The target was a probable nicotinate-nucleotide adenylyltransferase from a Xanthomonadales bacterium.

Target sequence: MILVLAPSPLDHSTVASARVLLGGSFDPIHHGHLRAALEAAEALMVARVDLLPAGQPALRSPLAASNHARLAMLQLAVADEARLGVDARELQRPGQTFTIDTLQSLRQEAGPKAPLIFLLGADAFSRLEQWQRWQLLTRTAHLLVLSRPGQTLSPPSHPLFLAQRLSEPLDLLRRPFGHWSALEITPLAISATDLRQRCRQGQSLRYLVPDAVWDYIQAQQLYRATSLSQD

Starting minibinder: MDEEFRGLSEDDRLFLLMARDIFENARDFPDDYLGKGALRRLVEILRQAASGYSEKLRRIVEEHIEELKRFMRRVASSEEYRRRR

Co-folded model of the target and the binder:
């Protein structure tokens, strides 16, 4: 069931105060991430979407590139696009990071009235129930699920979470938190796992990541195959 | 301070927190719920969702539902609302 709200003009000061973030490991950042973030900025009519690189993962294997390298690649990737930025707060905290804690930190900075929107892919959304205190995420922020055309969404089955869905992403900007919506994005078949595999096989990432990111990966010899089997 | 939470399990408490946000939202934006059967569907969802929880929680949720329904009847009969519709 999807609630349909009557549209009214968005308040300019409310939109200007909005914080919109795309979380991810970005190991490495690629055009799939960048298209998704930019299309979200356009669909929400916000001036900026920040990429939020994950700190130490709670549920997954350690990341292949260091926090420093992932941050450097993100900064290179967004350098020429004013509508994209980087929020490095998770990389600056000691220990394990959970999204709910990051969102609470952002809420504290933004105040009680600013819209706070967390962007996530449909695959991450399907595992949302595995996130620490996932039921409280929408008490702090909105969620916007980024999907490919034809992709079936797999929301948490909790009936009250399902009742929080809005049909139009722009309606998230009318309230500070409490809802989620979905946005179809341009379907780029690029995954960080495949990119790391290509690097291990000596293949180029040209045209799958920004040129500056590919140059950085080569200069820093990231994602290379181990040469121990040669010795 | 909030007597509604006394004696509830952790799952009941998380449910009630989410439900109270939904009730507050509906009171803050009543026009969104007063048309096209939206209030009726919301009430059905809340009742069905609560059925998997404790009897005490179900009673609390039903009290909130009845308060919301009374609030919405007041809004729907107001002169200001009729002018908007």
């Amino acid at each position: 069931m999807i609630l349909v709200l009557a549209p009214s003009p968005l308040d300019h000061s409310t939109v200007a105060s909005a914080r919109v973030l795309l979380g991810g490991s970005f190991d490495p950042i690629h055009h799939g991430h960048l298209r998704a973030a930019l299309e979200a900025a356009e669909a929400l009519m916000v001036a900026r979407v920040d990429l939020l690189p994950a700190g130490q993962p709670a549920l997954r294997s350690p990341l292949a590139a260091s926090n420093h390298a992932r941050l450097a690649m993100l900064q290179l990737a967004v350098a020429d696009e004013a509508r994209l930025g980087v929020d490095a707060r998770e990389l600056q905290r000691p220990g394990q990071t959970f999204t709910i804690d990051t969102l609470q930190s952002l809420r504290q900075e933004a105040g009680p009235k600013a819209p706070l929107i967390f962007l996530l892919g449909a695959d991450a959304f399907s595992r949302l129930e595995q996130w620490q205190r996932w039921q409280l995420l929408t008490r702090t922020a909105h969620l916007l699920v980024l999907s490919r055309p034809g992709q079936t969404l797999s929301p948490p089955s909790h009936p009250l979470f399902l009742a929080q869905r809005l049909s139009e992403p722009l309606d998230l900007l009318r309230r500070p938190f409490g809802h989620w919506s979905a946005l179809e994005i341009t379907p780029l078949a690029i995954s960080a796992t495949d990119l790391r595999q290509r690097c291990r096989q000596g293949q180029s990432l040209r045209y799958l990541v920004p040129d500056a990111v590919w140059d950085y990966i080569q200069a820093q010899q990231l994602y290379r195959a181990t040469s121990l089997s040669q010795d | 301070m909030d007597e509604e939470f006394r004696g509830l399990s952790e799952d009941d408490r998380l449910f009630l927190l989410m439900a109270r946000d939904i009730f507050e939202n509906a009171r803050d934006f009543p026009d969104d719920y007063l048309g096209k059967g939206a209030l009726r569907r919301l009430v059905e969802i809340l009742r069905q969702a609560a059925s998997g929880y404790s009897e005490k929680l179900r009673r609390i949720v039903e009290e909130h539902i009845e308060e919301l329904k009374r609030f919405m009847r007041r809004v729907a009969s107001s002169e200001e609302y009729r002018r908007r519709r």

The structures and binding effects described here, however plausible, were computed rather than measured.

The first mutant, L14->V, scored about level with the starting design, which remained the parent. In the binder's first helix, L14 had rested against the target's Q135. The shorter valine gave up that contact and only grazed target H158, suggesting that the packing against Q135 was dispensable.

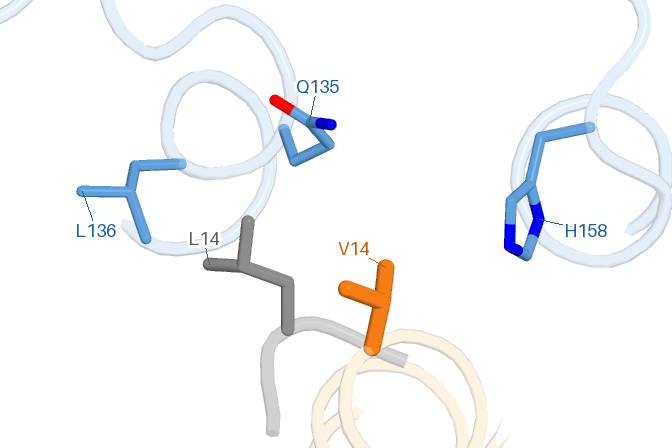
L14->V near target Q135, L136 and H158, with the old side chain gray, the new one orange and target residues blue. In every panel, a dashed line is a polar contact in that particular model; the text follows the consensus of the predictions, so the two can differ.

D32->E, in the second helix, was predicted to be tolerated without benefit, and the parent stayed. The aspartate had packed against target L5 and formed a salt bridge with target R175. Glutamate preserved the charge but hardly touched R175, so extra length alone seemed to offer nothing.

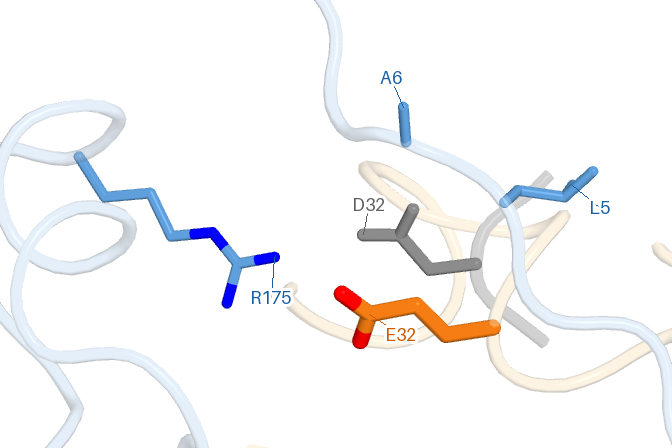
D32->E with target L5, A6 and R175.

Combining F23->I with D32->E greatly increased predicted affinity, and this mutant became the parent. Now E32 retained the L5 packing and the R175 salt bridge, while adding a hydrogen bond to target S8 and a backbone-to-backbone hydrogen bond with target A6. Position 23, in the binder's first helix, had no lasting contact with the target before or after. Since D32->E alone had been neutral, isoleucine may have helped indirectly, by changing how the binder presented E32, although F23->I was never tested by itself.

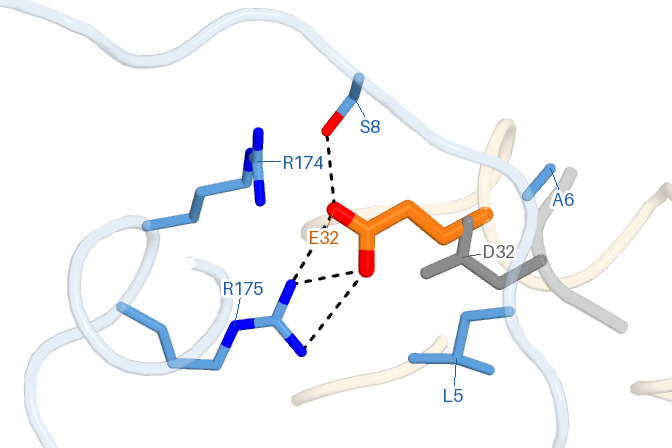
D32->E with target L5, A6, S8, R174 and R175.

The mutant carrying M18->F and N25->A scored far below the new parent and was dropped. Both positions lay in the first helix, where M18 had nestled among target Q135, H158, L160 and F161, and N25 had hydrogen-bonded to target R175 and H179. The mutant could not be placed reliably on the target. A rigid ring may have fitted poorly, or alanine's lack of a polar side chain may have mattered; the effects could not be separated.

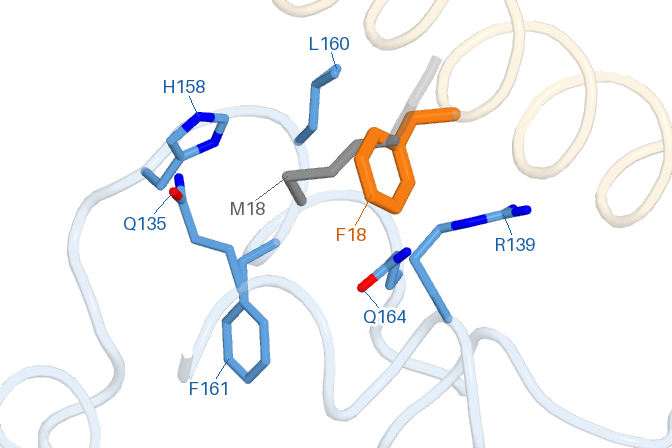
M18->F with target Q135, R139, H158, L160, F161 and Q164.

N25->R was predicted to be severely damaging and was rejected. Where asparagine had bonded to target R175 and H179, arginine left no dependable model of the complex. A long, positive side chain facing the positive R175 probably brought repulsion, crowding or both.

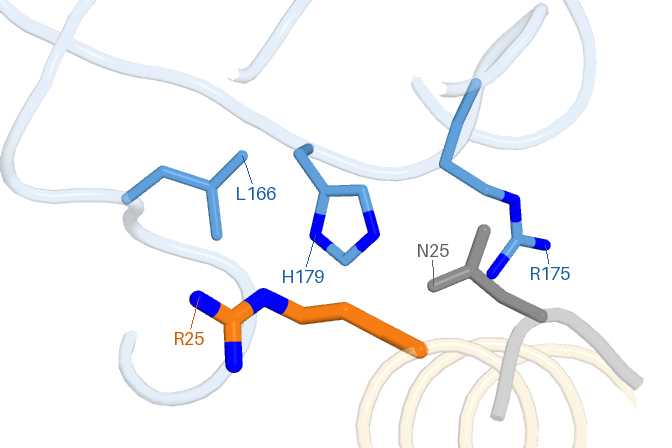
N25->R with target L166, R175 and H179.

With E32->R, predicted affinity decreased sharply, so the glutamate stayed. Its links to target L5, A6, S8 and R175 disappeared, and the arginine merely brushed target L166. The whole binder shifted, with its F15 leaving target H158 and its L42 leaving target L3. Reversing the charge beside R175 had probably undone an anchor.

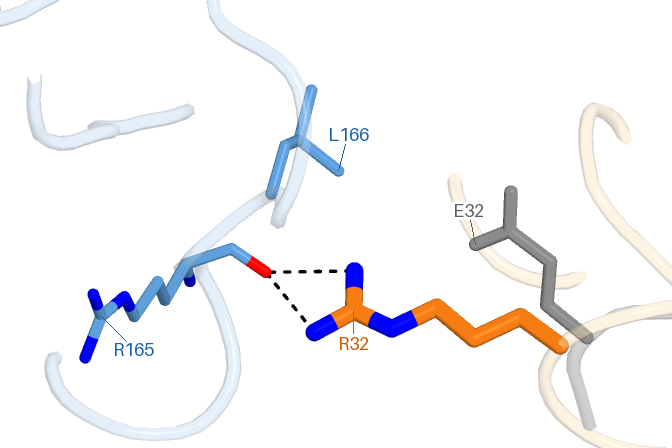
E32->R with target R165 and L166, the old binder superimposed on the new pose.

Together, F15->S and D31->G underperformed the parent in silico and were set aside. In the first helix, F15 had lain against target H158 and L160, whereas serine offered only a hydrogen bond to H158. Binder M18 also lost H158, though binder A19 picked up L160. Position 31, in the second helix, skimmed target A6 either way. Lost aromatic packing was a plausible cause, but glycine could also have loosened its helix.

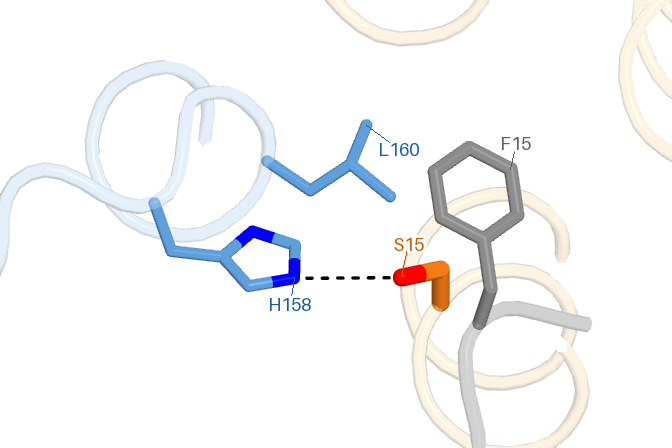
F15->S with target H158 and L160.

The next mutant, M18->W with R41->I, was predicted to bind more weakly than the parent and was not kept. Tryptophan retained methionine's partners, reached target W134 and R139, and hydrogen-bonded to the backbone of target Q135. In the third helix, I41 lay against target M1 and L3, as arginine had. Among other changes, however, packing was lost between binder D21 and target R139, and between binder I45 and target A163. The bulky ring may have won its contacts at the expense of others, though R41->I could have contributed.

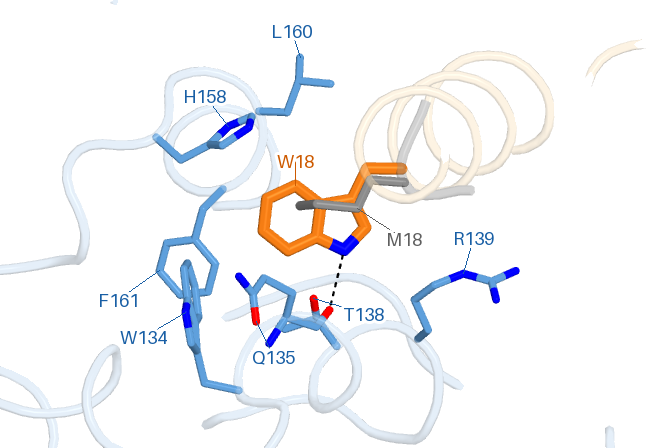
M18->W with target W134, Q135, T138, R139, H158, L160 and F161.

Pairing L17->S with F29->Y gave a mutant that scored below the parent, and neither mutation was retained. In the first helix, serine replaced leucine's packing against target R139 with a hydrogen bond. In the following loop, tyrosine stayed against target R175 but lost target R174, while binder N25 lost its hydrogen bond to target H179. Arginine has a hydrocarbon stem that nonpolar residues can cover, and either mutation may have weakened that kind of contact.

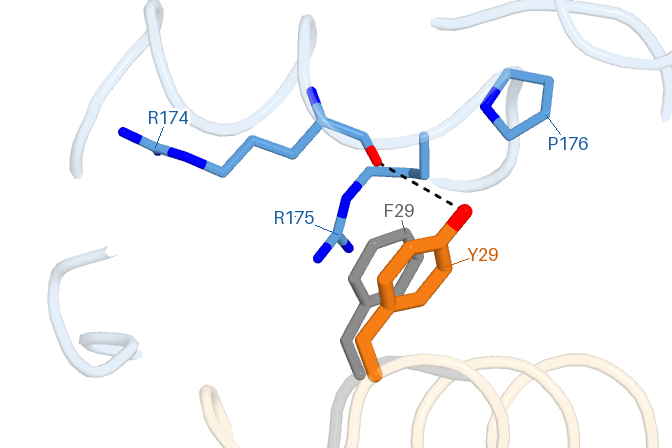
F29->Y with target R174, R175 and P176.

G35->A with L46->F underperformed in silico by a wide margin, leaving the parent in place. G35, in a binder loop, had made no persistent target contact, and L46, in the third helix, had only grazed target L160. No trustworthy bound arrangement emerged, and those sparse contacts did not explain why. Perhaps the loop needed glycine's flexibility, or phenylalanine crowded the binder's fold.

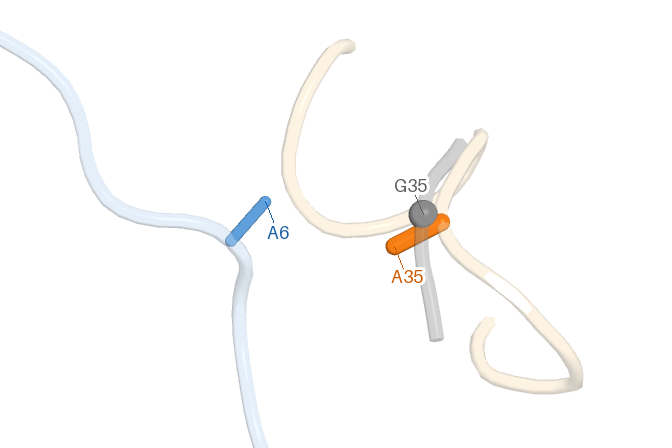
G35->A with target A6, the mutant superimposed on the parent's pose.

E32->R, this time with A38->T, was predicted to be damaging, and the pair was discarded. R32 kept the packing against target L5 and the backbone bond with target A6. It traded the R175 salt bridge for one with target D171, but sat near the like charge of target R174. Binder E24 and D28 paired with R175 instead. Position 38, in the third helix, only skirted target L3, V4 and L5 before and after, so its contacts did not explain why threonine softened the penalty of E32->R.

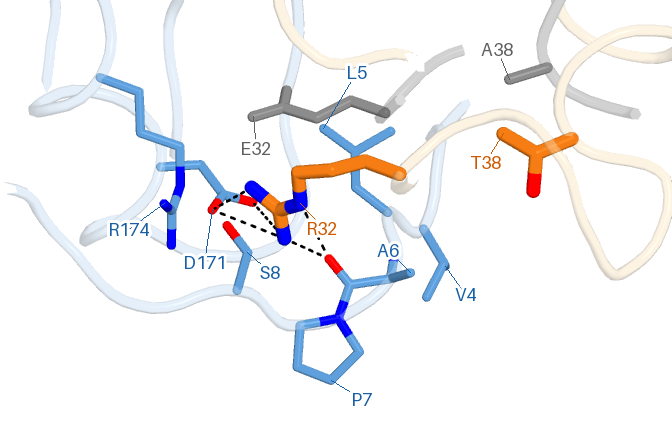
E32->R and A38->T with target V4, L5, A6, P7, S8, D171 and R174.

The N25->D mutant was predicted to bind much more tightly and became the parent. Asparagine's hydrogen bonds to target R175 and H179, and its packing against H179, gave way to a salt bridge with R175. Binder E32 also gained packing against target A6, while binder A49 lost target L160. Aspartate added negative charge with almost no change in size. Given the opposite result with arginine here, charge complementarity with R175 was the likely explanation.

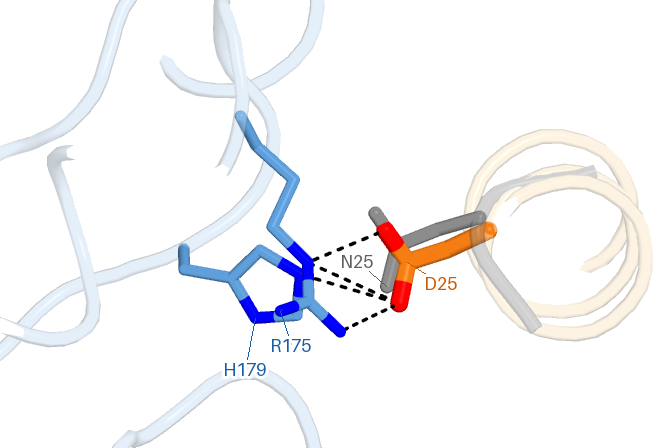
N25->D with target R175 and H179.

R41->K left predicted affinity essentially unchanged and was not adopted. In this parent, the third-helix arginine lay against target L3, and lysine touched both L3 and target M1. These two long, positive side chains appeared interchangeable here.

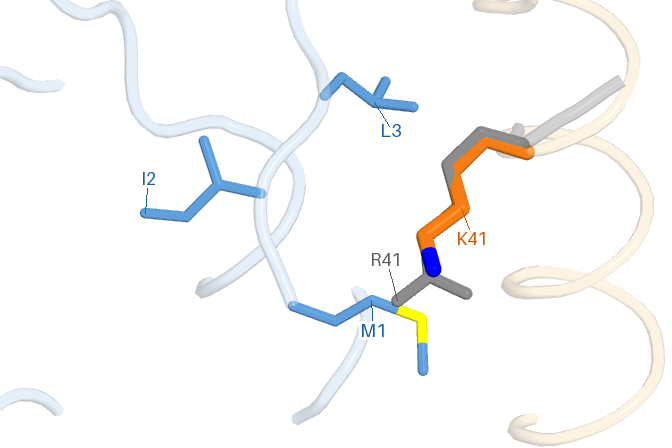
R41->K with target M1, I2 and L3.

A19->L, in the first helix, scored below the parent, so alanine stayed. Both residues made only glancing contact with target L160. Farther away, binder F29 and E32 gained contacts with target R174, and E32 moved its packing from target A6 to L5. These changes offered no clear explanation, though the extra bulk may have disturbed the binder's own packing.

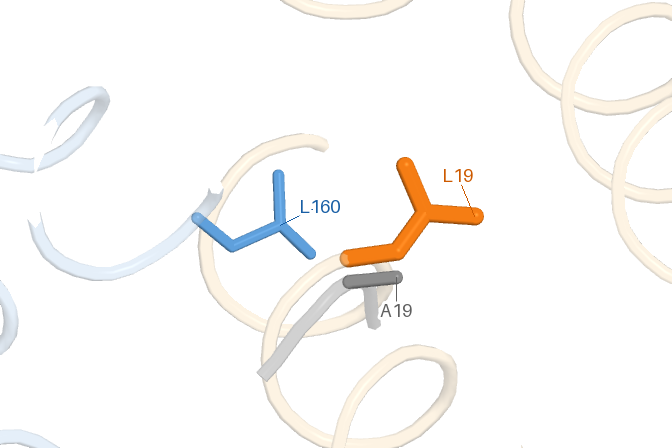
A19->L with target L160.

Y53->F was predicted to be tolerated, with no advantage, and the parent stood. This loop tyrosine had scarcely reached target H158, and phenylalanine made no sustained contact, suggesting that the hydroxyl contributed little.

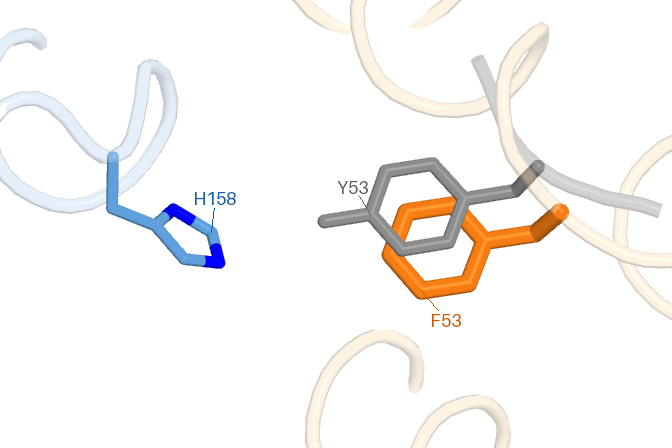
Y53->F with target H158.

The best design overall thus carried F23->I, N25->D and D32->E. It far outperformed the start in silico, and its interface was modelled with confidence.

Final sequence: MDEEFRGLSEDDRLFLLMARDIIEDARDFPDEYLGKGALRRLVEILRQAASGYSEKLRRIVEEHIEELKRFMRRVASSEEYRRRR

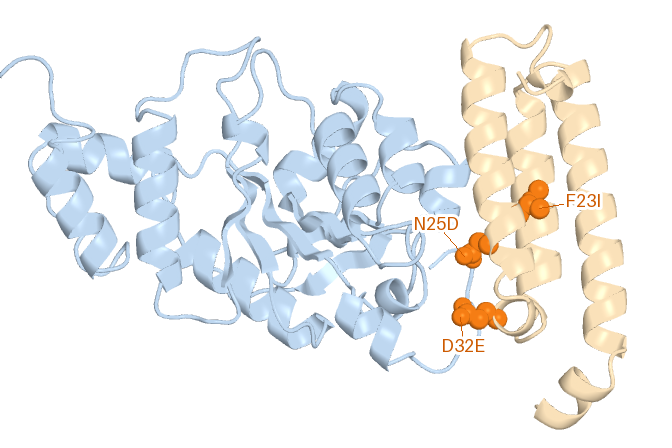
The final complex, with the target pale blue, the binder pale orange and the side chains changed from the start as orange spheres.

Above all, the predictions favored negative charge around target R175. Binder D25 and E32 both formed salt bridges with it, while F29 lay against it. E32 also engaged the target loop from A6 to S8, and its advantage appeared only alongside I23, away from the interface.

The favored designs also covered the target's H158, L160 and F161 with nonpolar side chains: aromatic F15, flexible M18 and aliphatic I22. Target R139 met both a hydrophobic partner, L17, and an acidic one, D21. Binder Y33, R41 and L42 covered the target's L3 to L5 stretch, and binder I45 and A49 met target A163 and P159. Conservative changes at binder positions 14, 41 and 53 were tolerated.

The predictions argued against arginine at binder position 25 or 32, and leucine at 19. Less certainly, because they were tested only in pairs, they disfavored aromatic rings at 18, serine at 15 or 17, and larger residues at 35 and 46. Matching the target's charge while preserving the existing nonpolar fit did better in these models than adding bulk.